# Minibinder variants against an IS4-like transposase domain protein

This site poses a problem of nonpolar fit: its helices present aliphatic and aromatic side chains, bordered by proline-containing loops and a few polar groups. The target is a transposase IS4-like domain-containing protein from Actinomycetes, and the binder is a 67-residue minibinder that meets it with two helices. All structures, and all judgments of whether a mutation helps, harms or leaves binding alone, come from computation rather than measurement.

Target sequence: MWVLILKLLQAFADAAGQIVWQVSVDSTIARAHQHAAGARRDGDRQAEPPGGIASEPTDHGLGRSRGGWTTKLHLACERGCRLLSVLITPGQAGDNPQMVAVLDAIAVPKPGGGRPRIRPDRVLADKAYSSRSNREWLRHRGIAVTIPVPADQAAHRRNRGRTGGRPPAFDSVIYRDRNAVERGINQLKQHRAVATRYDKLAVRYLATVHIAAINQWLRHQ

Starting binder sequence: SKRLQRIILRRLNRVYREYAPQFRRLLRRLRKGGEDTPPFQAVYQEFMALLRLIRRVRRFINRMYNQ

Predicted starting complex, target first:
């Protein structure tokens, strides 16, 4: 439901030429309120949403940490800070494996129908997302990459000396635009129920995040 | 363009027509258990949020073509 309205706003903005398809990927942690943490034990006492709960994960997107239960949001934002896609995982899940999934979730409809736009012109992310498989996935799709090389990868290349070849292209000026996803996260977290998870069901928390994203798209026009 | 406006508003109306009856049926069922109950209040607030948001989106789209 809420994702359908979000997709309409995305479609409207893209048809108006307002989306810059330089996509930043990042993640953020949301702590679960005590009410939401009980979902793993006593099931859902929250009313079932329209559309049902068939996609509800068994872990409810909740992971145990030393400070309690947490959920991780994985986000893709366009250059203007606005959300294109979001996934949730337990809070302890790694960032790197989720890049392909969050990018694959991008689908901006065309208002007249046909295939939605799914491909960024460029992807920006911090060094946590640097891996051979992520870079190959992007390269095979013709997506430009602005992801820094971690220091250990740089050291390995230097140890090979002049036979190590040219370093990967990296534009530090373009990389500054990655703060779009940081601003996007901050805007979403202005909604108290995004910043602290009160929803027992992952599908309910995701709906809360989608409502916050709708508000984000309405403000940036 | 006015064509884009009409397409988007028509699709927004489709979302309303699909989900509003489901909310109304669910609220009728839950009302039998009392309107002060957490299940009824949660569904009622979600439905009010949907109606409010559809109105805001409709106003936003209309404003973009009246400038």

Every mutation is in the binder. Each variant is made from the best design so far and compared with it, and mutations carry forward only where stated.

1. Leucine 4 to methionine, glutamate 46 to glutamine and phenylalanine 60 to alanine come together. On the target, the leucine touches Phe12, Ala15 and Pro111, the glutamate hydrogen-bonds to Trp2 and pairs with Arg204, and the phenylalanine meets Phe12, Leu218 and Gln221. The variant ranks lower. It cannot be placed reliably; losing a salt bridge and a large ring may both matter, but neither is tested alone.

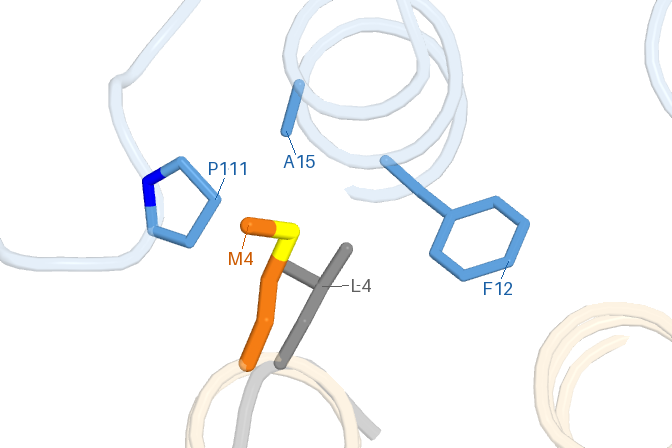
Leucine 4 to methionine, with the old side chain gray, the new one orange, and target Phe12, Ala15 and Pro111 blue. These views use one predicted model apiece and draw its polar contacts as dashes; the description keeps to bonds found in a majority of the models.

2. Tyrosine 19 to lysine replaces a first-helix ring lying against target Met1, Leu4 and Pro50. Predicted binding is greatly reduced. No dependable binding mode emerges, probably because a flexible, charged chain covers this nonpolar patch poorly.

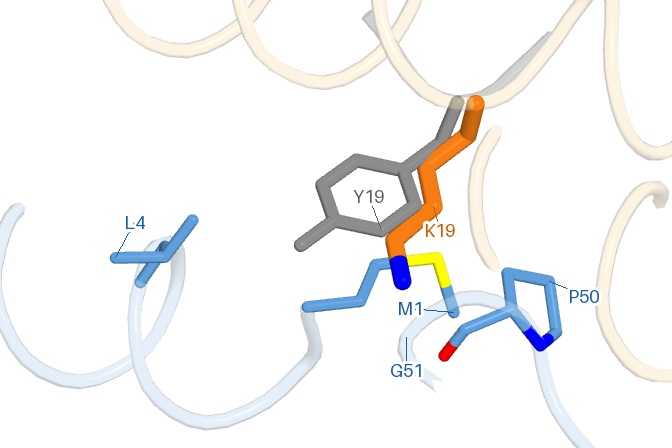
Tyrosine 19 to lysine, overlaid on the earlier pose beside target Met1, Leu4 and Pro50.

3. Leucine 53 to isoleucine alters a second-helix residue touching target Trp2 and Ile214. This variant is far superior by the score and becomes the best design so far. Binder Ile53 keeps both partners and adds target Ile5, which binder Leu12 now also reaches. Moving the branch closer to the backbone seems to let the helices fit more snugly without adding bulk.

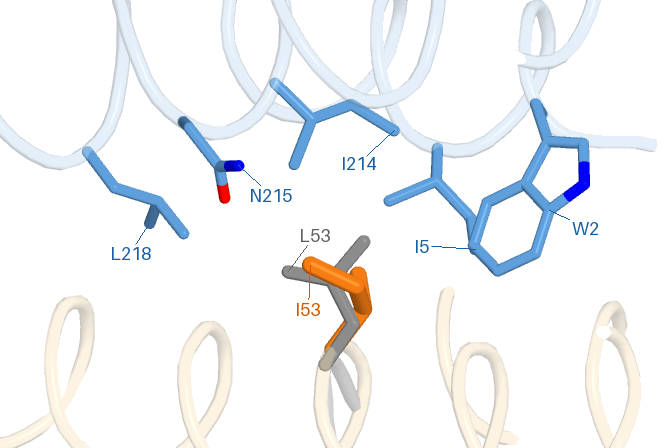
Leucine 53 to isoleucine, among target Trp2, Ile5 and Ile214.

4. This variant combines arginine 11 to methionine, proline 39 to isoleucine and phenylalanine 60 to methionine. The arginine touches target Leu8 and hydrogen-bonds to the backbone of target Pro111, the proline grazes target Ala47, and the phenylalanine covers target Leu9, Phe12, Leu218 and Gln221. The combination is predicted to be damaging. Both methionines retain their predecessors' packing partners and binder Ile39 settles against target Ala47, but the hydrogen bond goes and binder Leu12 leaves target Ile5. No single mutation can be blamed.

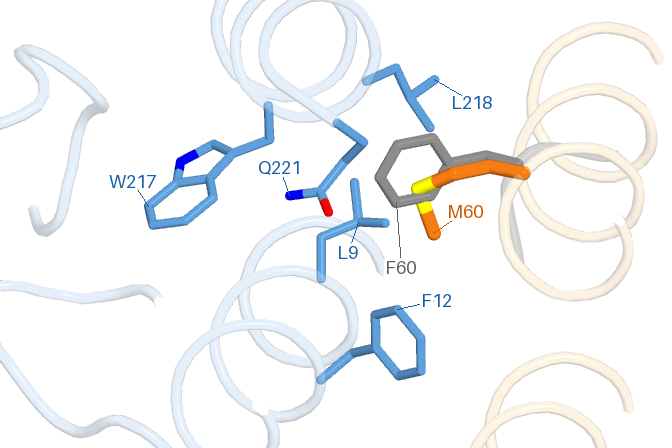
Phenylalanine 60 to methionine, near target Leu9, Phe12, Leu218 and Gln221.

5. Valine 57 to leucine lengthens a second-helix side chain resting on target Leu9 and Leu218. The variant ranks far lower. The leucine keeps only target Leu9, while binder Leu12 and Ile53 lose target Ile5 and binder Phe60 loses target Leu9. The extra carbon probably wedges a close-fitting interface apart.

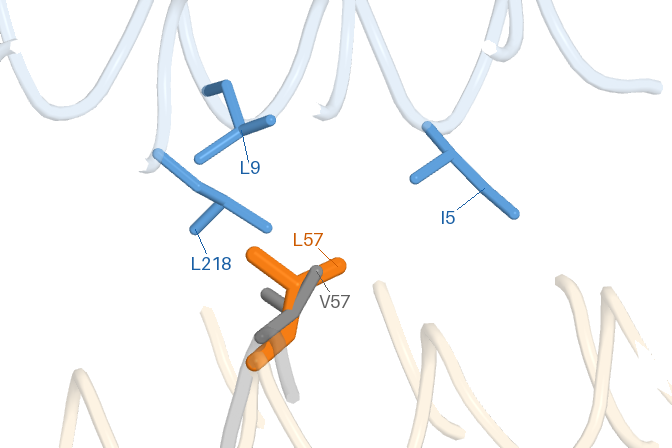
Valine 57 to leucine, with target Ile5, Leu9 and Leu218.

6. Glutamine 22 to histidine and proline 39 to glutamine accompany phenylalanine 60 to tyrosine. The first two positions only brush target Gly51 and Ala47, respectively; the ring meets target Leu9, Phe12, Leu218 and Gln221. Predicted binding is essentially unchanged. Binder His22 and Gln39 make no lasting contact, and the tyrosine loses only target Gln221, suggesting that its ring does much the same job.

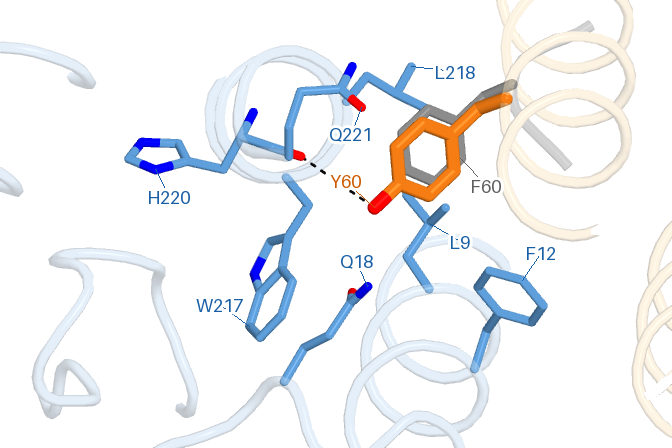
Phenylalanine 60 to tyrosine, beside target Leu9, Phe12, Leu218 and Gln221.

7. Methionine 64 to tyrosine changes a residue near the binder's C-terminus that touches target Phe12. The mutation is predicted to be tolerated, without benefit. The tyrosine additionally reaches target Ala16, a contact perhaps too peripheral to matter.

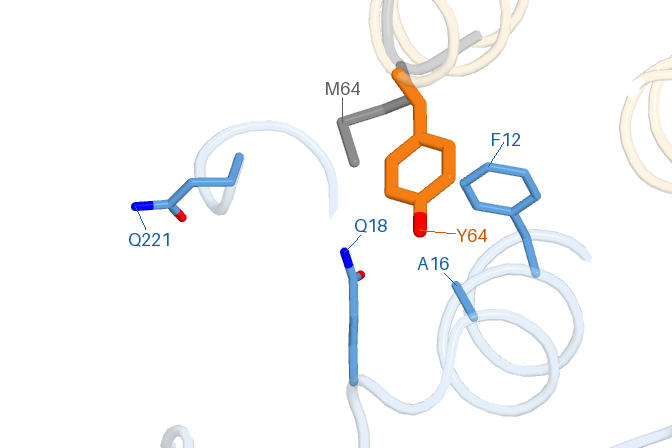
Methionine 64 to tyrosine, near target Phe12 and Ala16.

8. Leucine 4 to glutamate, leucine 12 to glutamate and glutamine 22 to asparagine are made together. Binder Leu4 contacts target Phe12, Ala15 and Pro111, binder Leu12 lies on target Ile5 and Leu8, and the glutamine skims target Gly51. The result is far inferior by the score. The binder's placement becomes uncertain, plausibly because burying carboxylates against hydrocarbon strips their water without supplying polar partners.

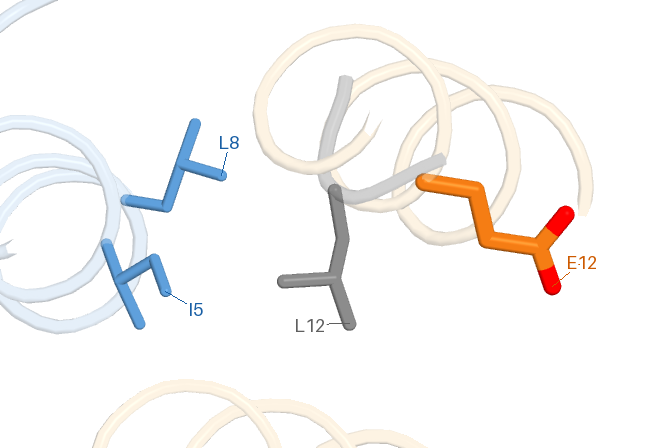
Leucine 12 to glutamate, overlaid on the earlier pose with target Ile5 and Leu8.

9. Leucine 12 to phenylalanine puts a ring at the first-helix position facing target Ile5 and Leu8. Predicted binding is sharply reduced. No reliable complex is modelled. Since phenylalanine is also nonpolar, size or shape is the likely difficulty.

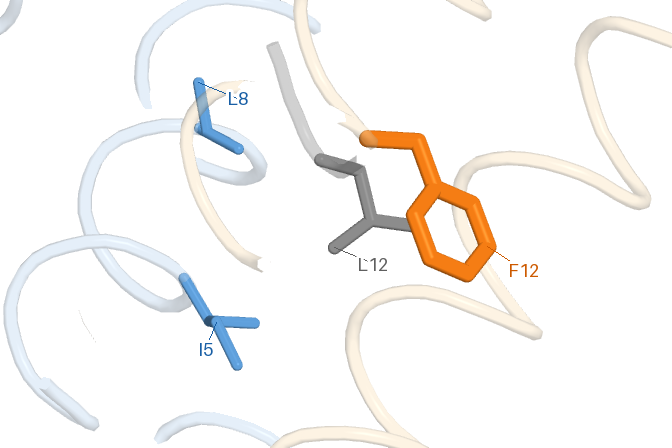
Leucine 12 to phenylalanine, superimposed on the earlier pose beside target Ile5 and Leu8.

10. Leucine 12 to tyrosine changes the same contact with target Ile5 and Leu8. This variant ranks much lower. Its position on the target is unresolved, and the two aromatic results together suggest a space too tight for a ring.

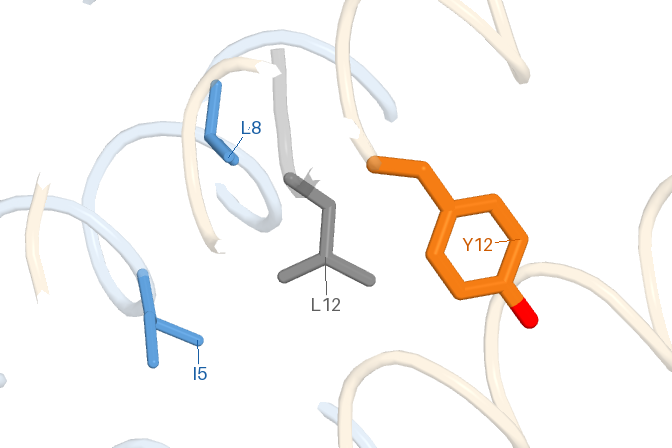
Leucine 12 to tyrosine, set on the earlier pose near target Ile5 and Leu8.

11. Tyrosine 19 to leucine substitutes an aliphatic chain for the ring on target Met1 and Leu4. It is predicted to be severely damaging. The leucine holds only target Met1, binder Leu12 and Val15 lose target Ile5, and binder Phe60 loses target Leu9. A shorter chain apparently cannot span the patch, and packing shifts elsewhere.

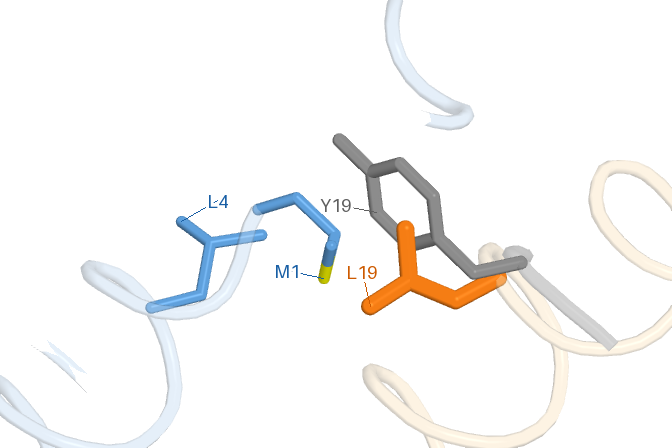
Tyrosine 19 to leucine, with target Met1 and Leu4.

12. Tyrosine 19 to phenylalanine removes the hydroxyl from the ring contacting target Met1 and Leu4. The variant ranks about level. Both contacts persist. Alongside the lysine and leucine results, this implies that the ring matters and the hydroxyl is dispensable.

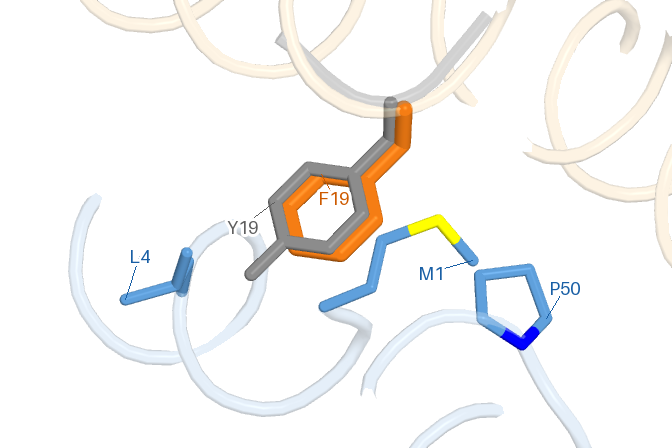
Tyrosine 19 to phenylalanine, beside target Met1, Leu4 and Pro50.

13. Isoleucine 8 to phenylalanine joins arginine 11 to leucine and phenylalanine 60 to histidine. On the target, the isoleucine touches Phe12 and Pro111, the arginine engages Leu8 and the Pro111 backbone, and the original phenylalanine covers Leu9, Phe12, Leu218 and Gln221. Predicted binding stays about the same. Binder Phe8 adds target Leu8, Ala11 and Ala15, but the arginine's hydrogen bond disappears, binder His60 misses target Leu9, and binder Leu4 leaves target Phe12 and Ala15. Gains and losses may cancel.

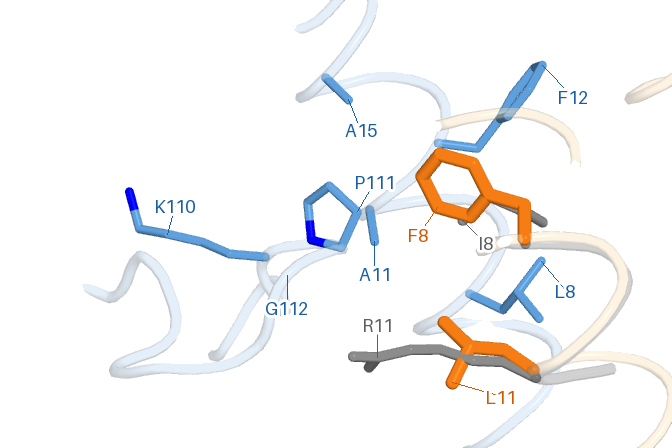
Isoleucine 8 to phenylalanine and arginine 11 to leucine, near target Leu8, Ala11, Phe12, Ala15 and Pro111.

14. Arginine 63 to glutamate reverses the charge of a residue that scarcely reaches target Gln221. The ranking hardly moves. The glutamate has no persistent target partner, so charge here probably counts for little.

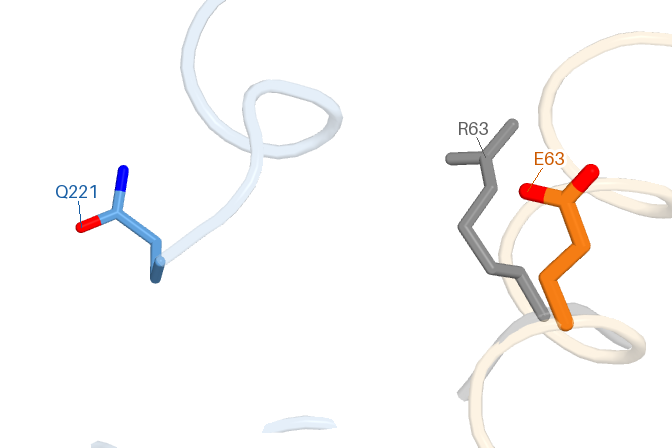
Arginine 63 to glutamate, beside target Gln221.

15. Isoleucine 8 to leucine shifts the branch of a side chain against target Phe12 and Pro111. By the score, the variant is inferior. The leucine trades target Pro111 for target Leu8, binder Leu4 loses target Phe12 and Ala15, and binder Leu12 loses target Ile5. Disturbed first-helix packing seems to outweigh gains elsewhere, including a hydrogen bond from binder Gln22 to the backbone of target Gly51.

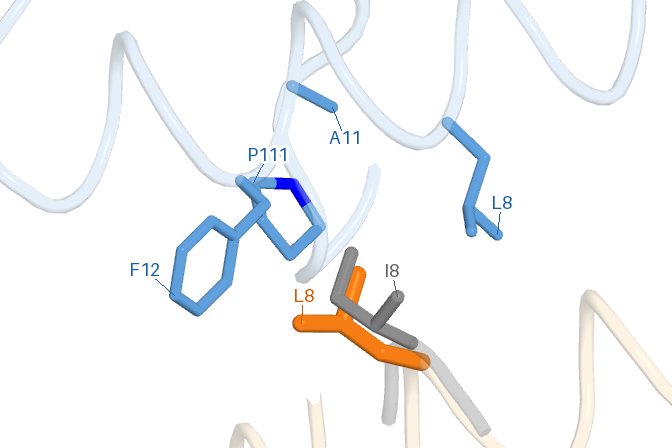
Isoleucine 8 to leucine, with target Leu8, Phe12 and Pro111.

16. Valine 15 to isoleucine, leucine 26 to lysine and alanine 49 to leucine are combined. The valine sits on target Leu4 and Ile5, the old leucine grazes target Glu48 and Pro50, and the alanine touches target Trp2. Predicted binding is improved, and all three mutations carry forward. Binder Ile15 keeps the valine's partners, Lys26 hydrogen-bonds to the backbone of target Glu48, and binder Leu49 spans target Trp2 and Ile211. Binder Ile8 gains target Leu8, although binder Leu12 loses target Ile5. Fuller packing and the new bond may both help, but their contributions cannot be separated.

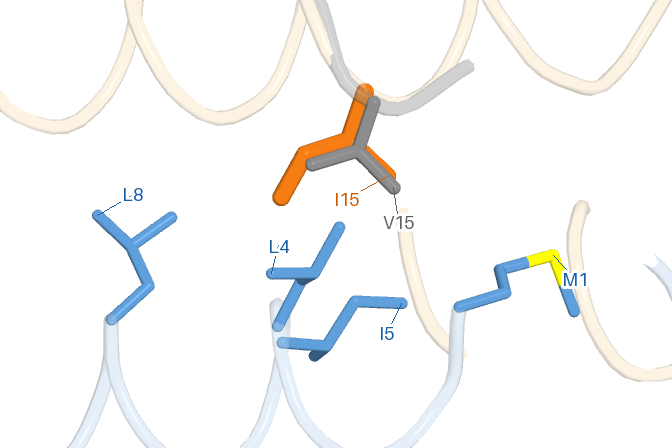
Valine 15 to isoleucine, among target Met1, Leu4, Ile5 and Leu8.

17. Isoleucine 7 to valine comes with leucine 50 to tryptophan and methionine 64 to phenylalanine. The isoleucine touches target Pro111, the leucine target Met1 and Trp2, and the methionine target Phe12 and Gln221. The variant ranks about even with the best design so far. Binder Trp50 and Ile54 reach target Ile5 as binder Ile15 loses it, and binder Phe64 exchanges target Gln221 for Ala16 and Gln18. The larger side chains appear to redistribute packing without improving it.

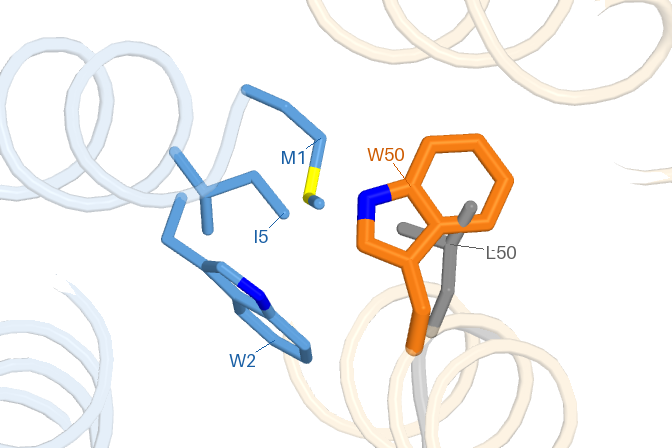
Leucine 50 to tryptophan, near target Met1, Trp2 and Ile5.

The best design overall is variant 16, carrying valine 15 to isoleucine, leucine 26 to lysine, alanine 49 to leucine and leucine 53 to isoleucine. It ranks far higher than the start, and its interface is modelled with confidence.

Final binder sequence: SKRLQRIILRRLNRIYREYAPQFRRKLRRLRKGGEDTPPFQAVYQEFMLLLRIIRRVRRFINRMYNQ

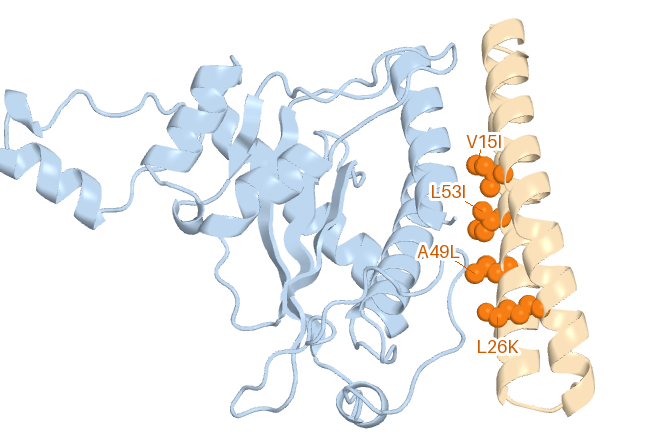
The final complex, with the target pale blue, the binder pale orange and side chains that differ from the start as orange spheres.

The predictions favor closely fitted nonpolar side chains on both binder helices: isoleucine at 53 against target Trp2, Ile5 and Ile214, compact valine at 57, leucine at 12, isoleucine over leucine at 8, and tyrosine or phenylalanine at 19 across target Met1 and Leu4. Binder Ile15, Lys26 and Leu49 are favored as a set. The modelled interface also retains binder Leu4 and Phe60 around target Phe12, and polar links from binder Glu46 to target Trp2 and Arg204 and from binder Arg56 to target Asn215, though none is tested alone. Binder positions 63 and 64 accept the substitutions tried, and 60 accepts other rings in combined variants. The predictions argue against rings at 12, leucine at 57, lysine or leucine at 19, and glutamates together at 4 and 12.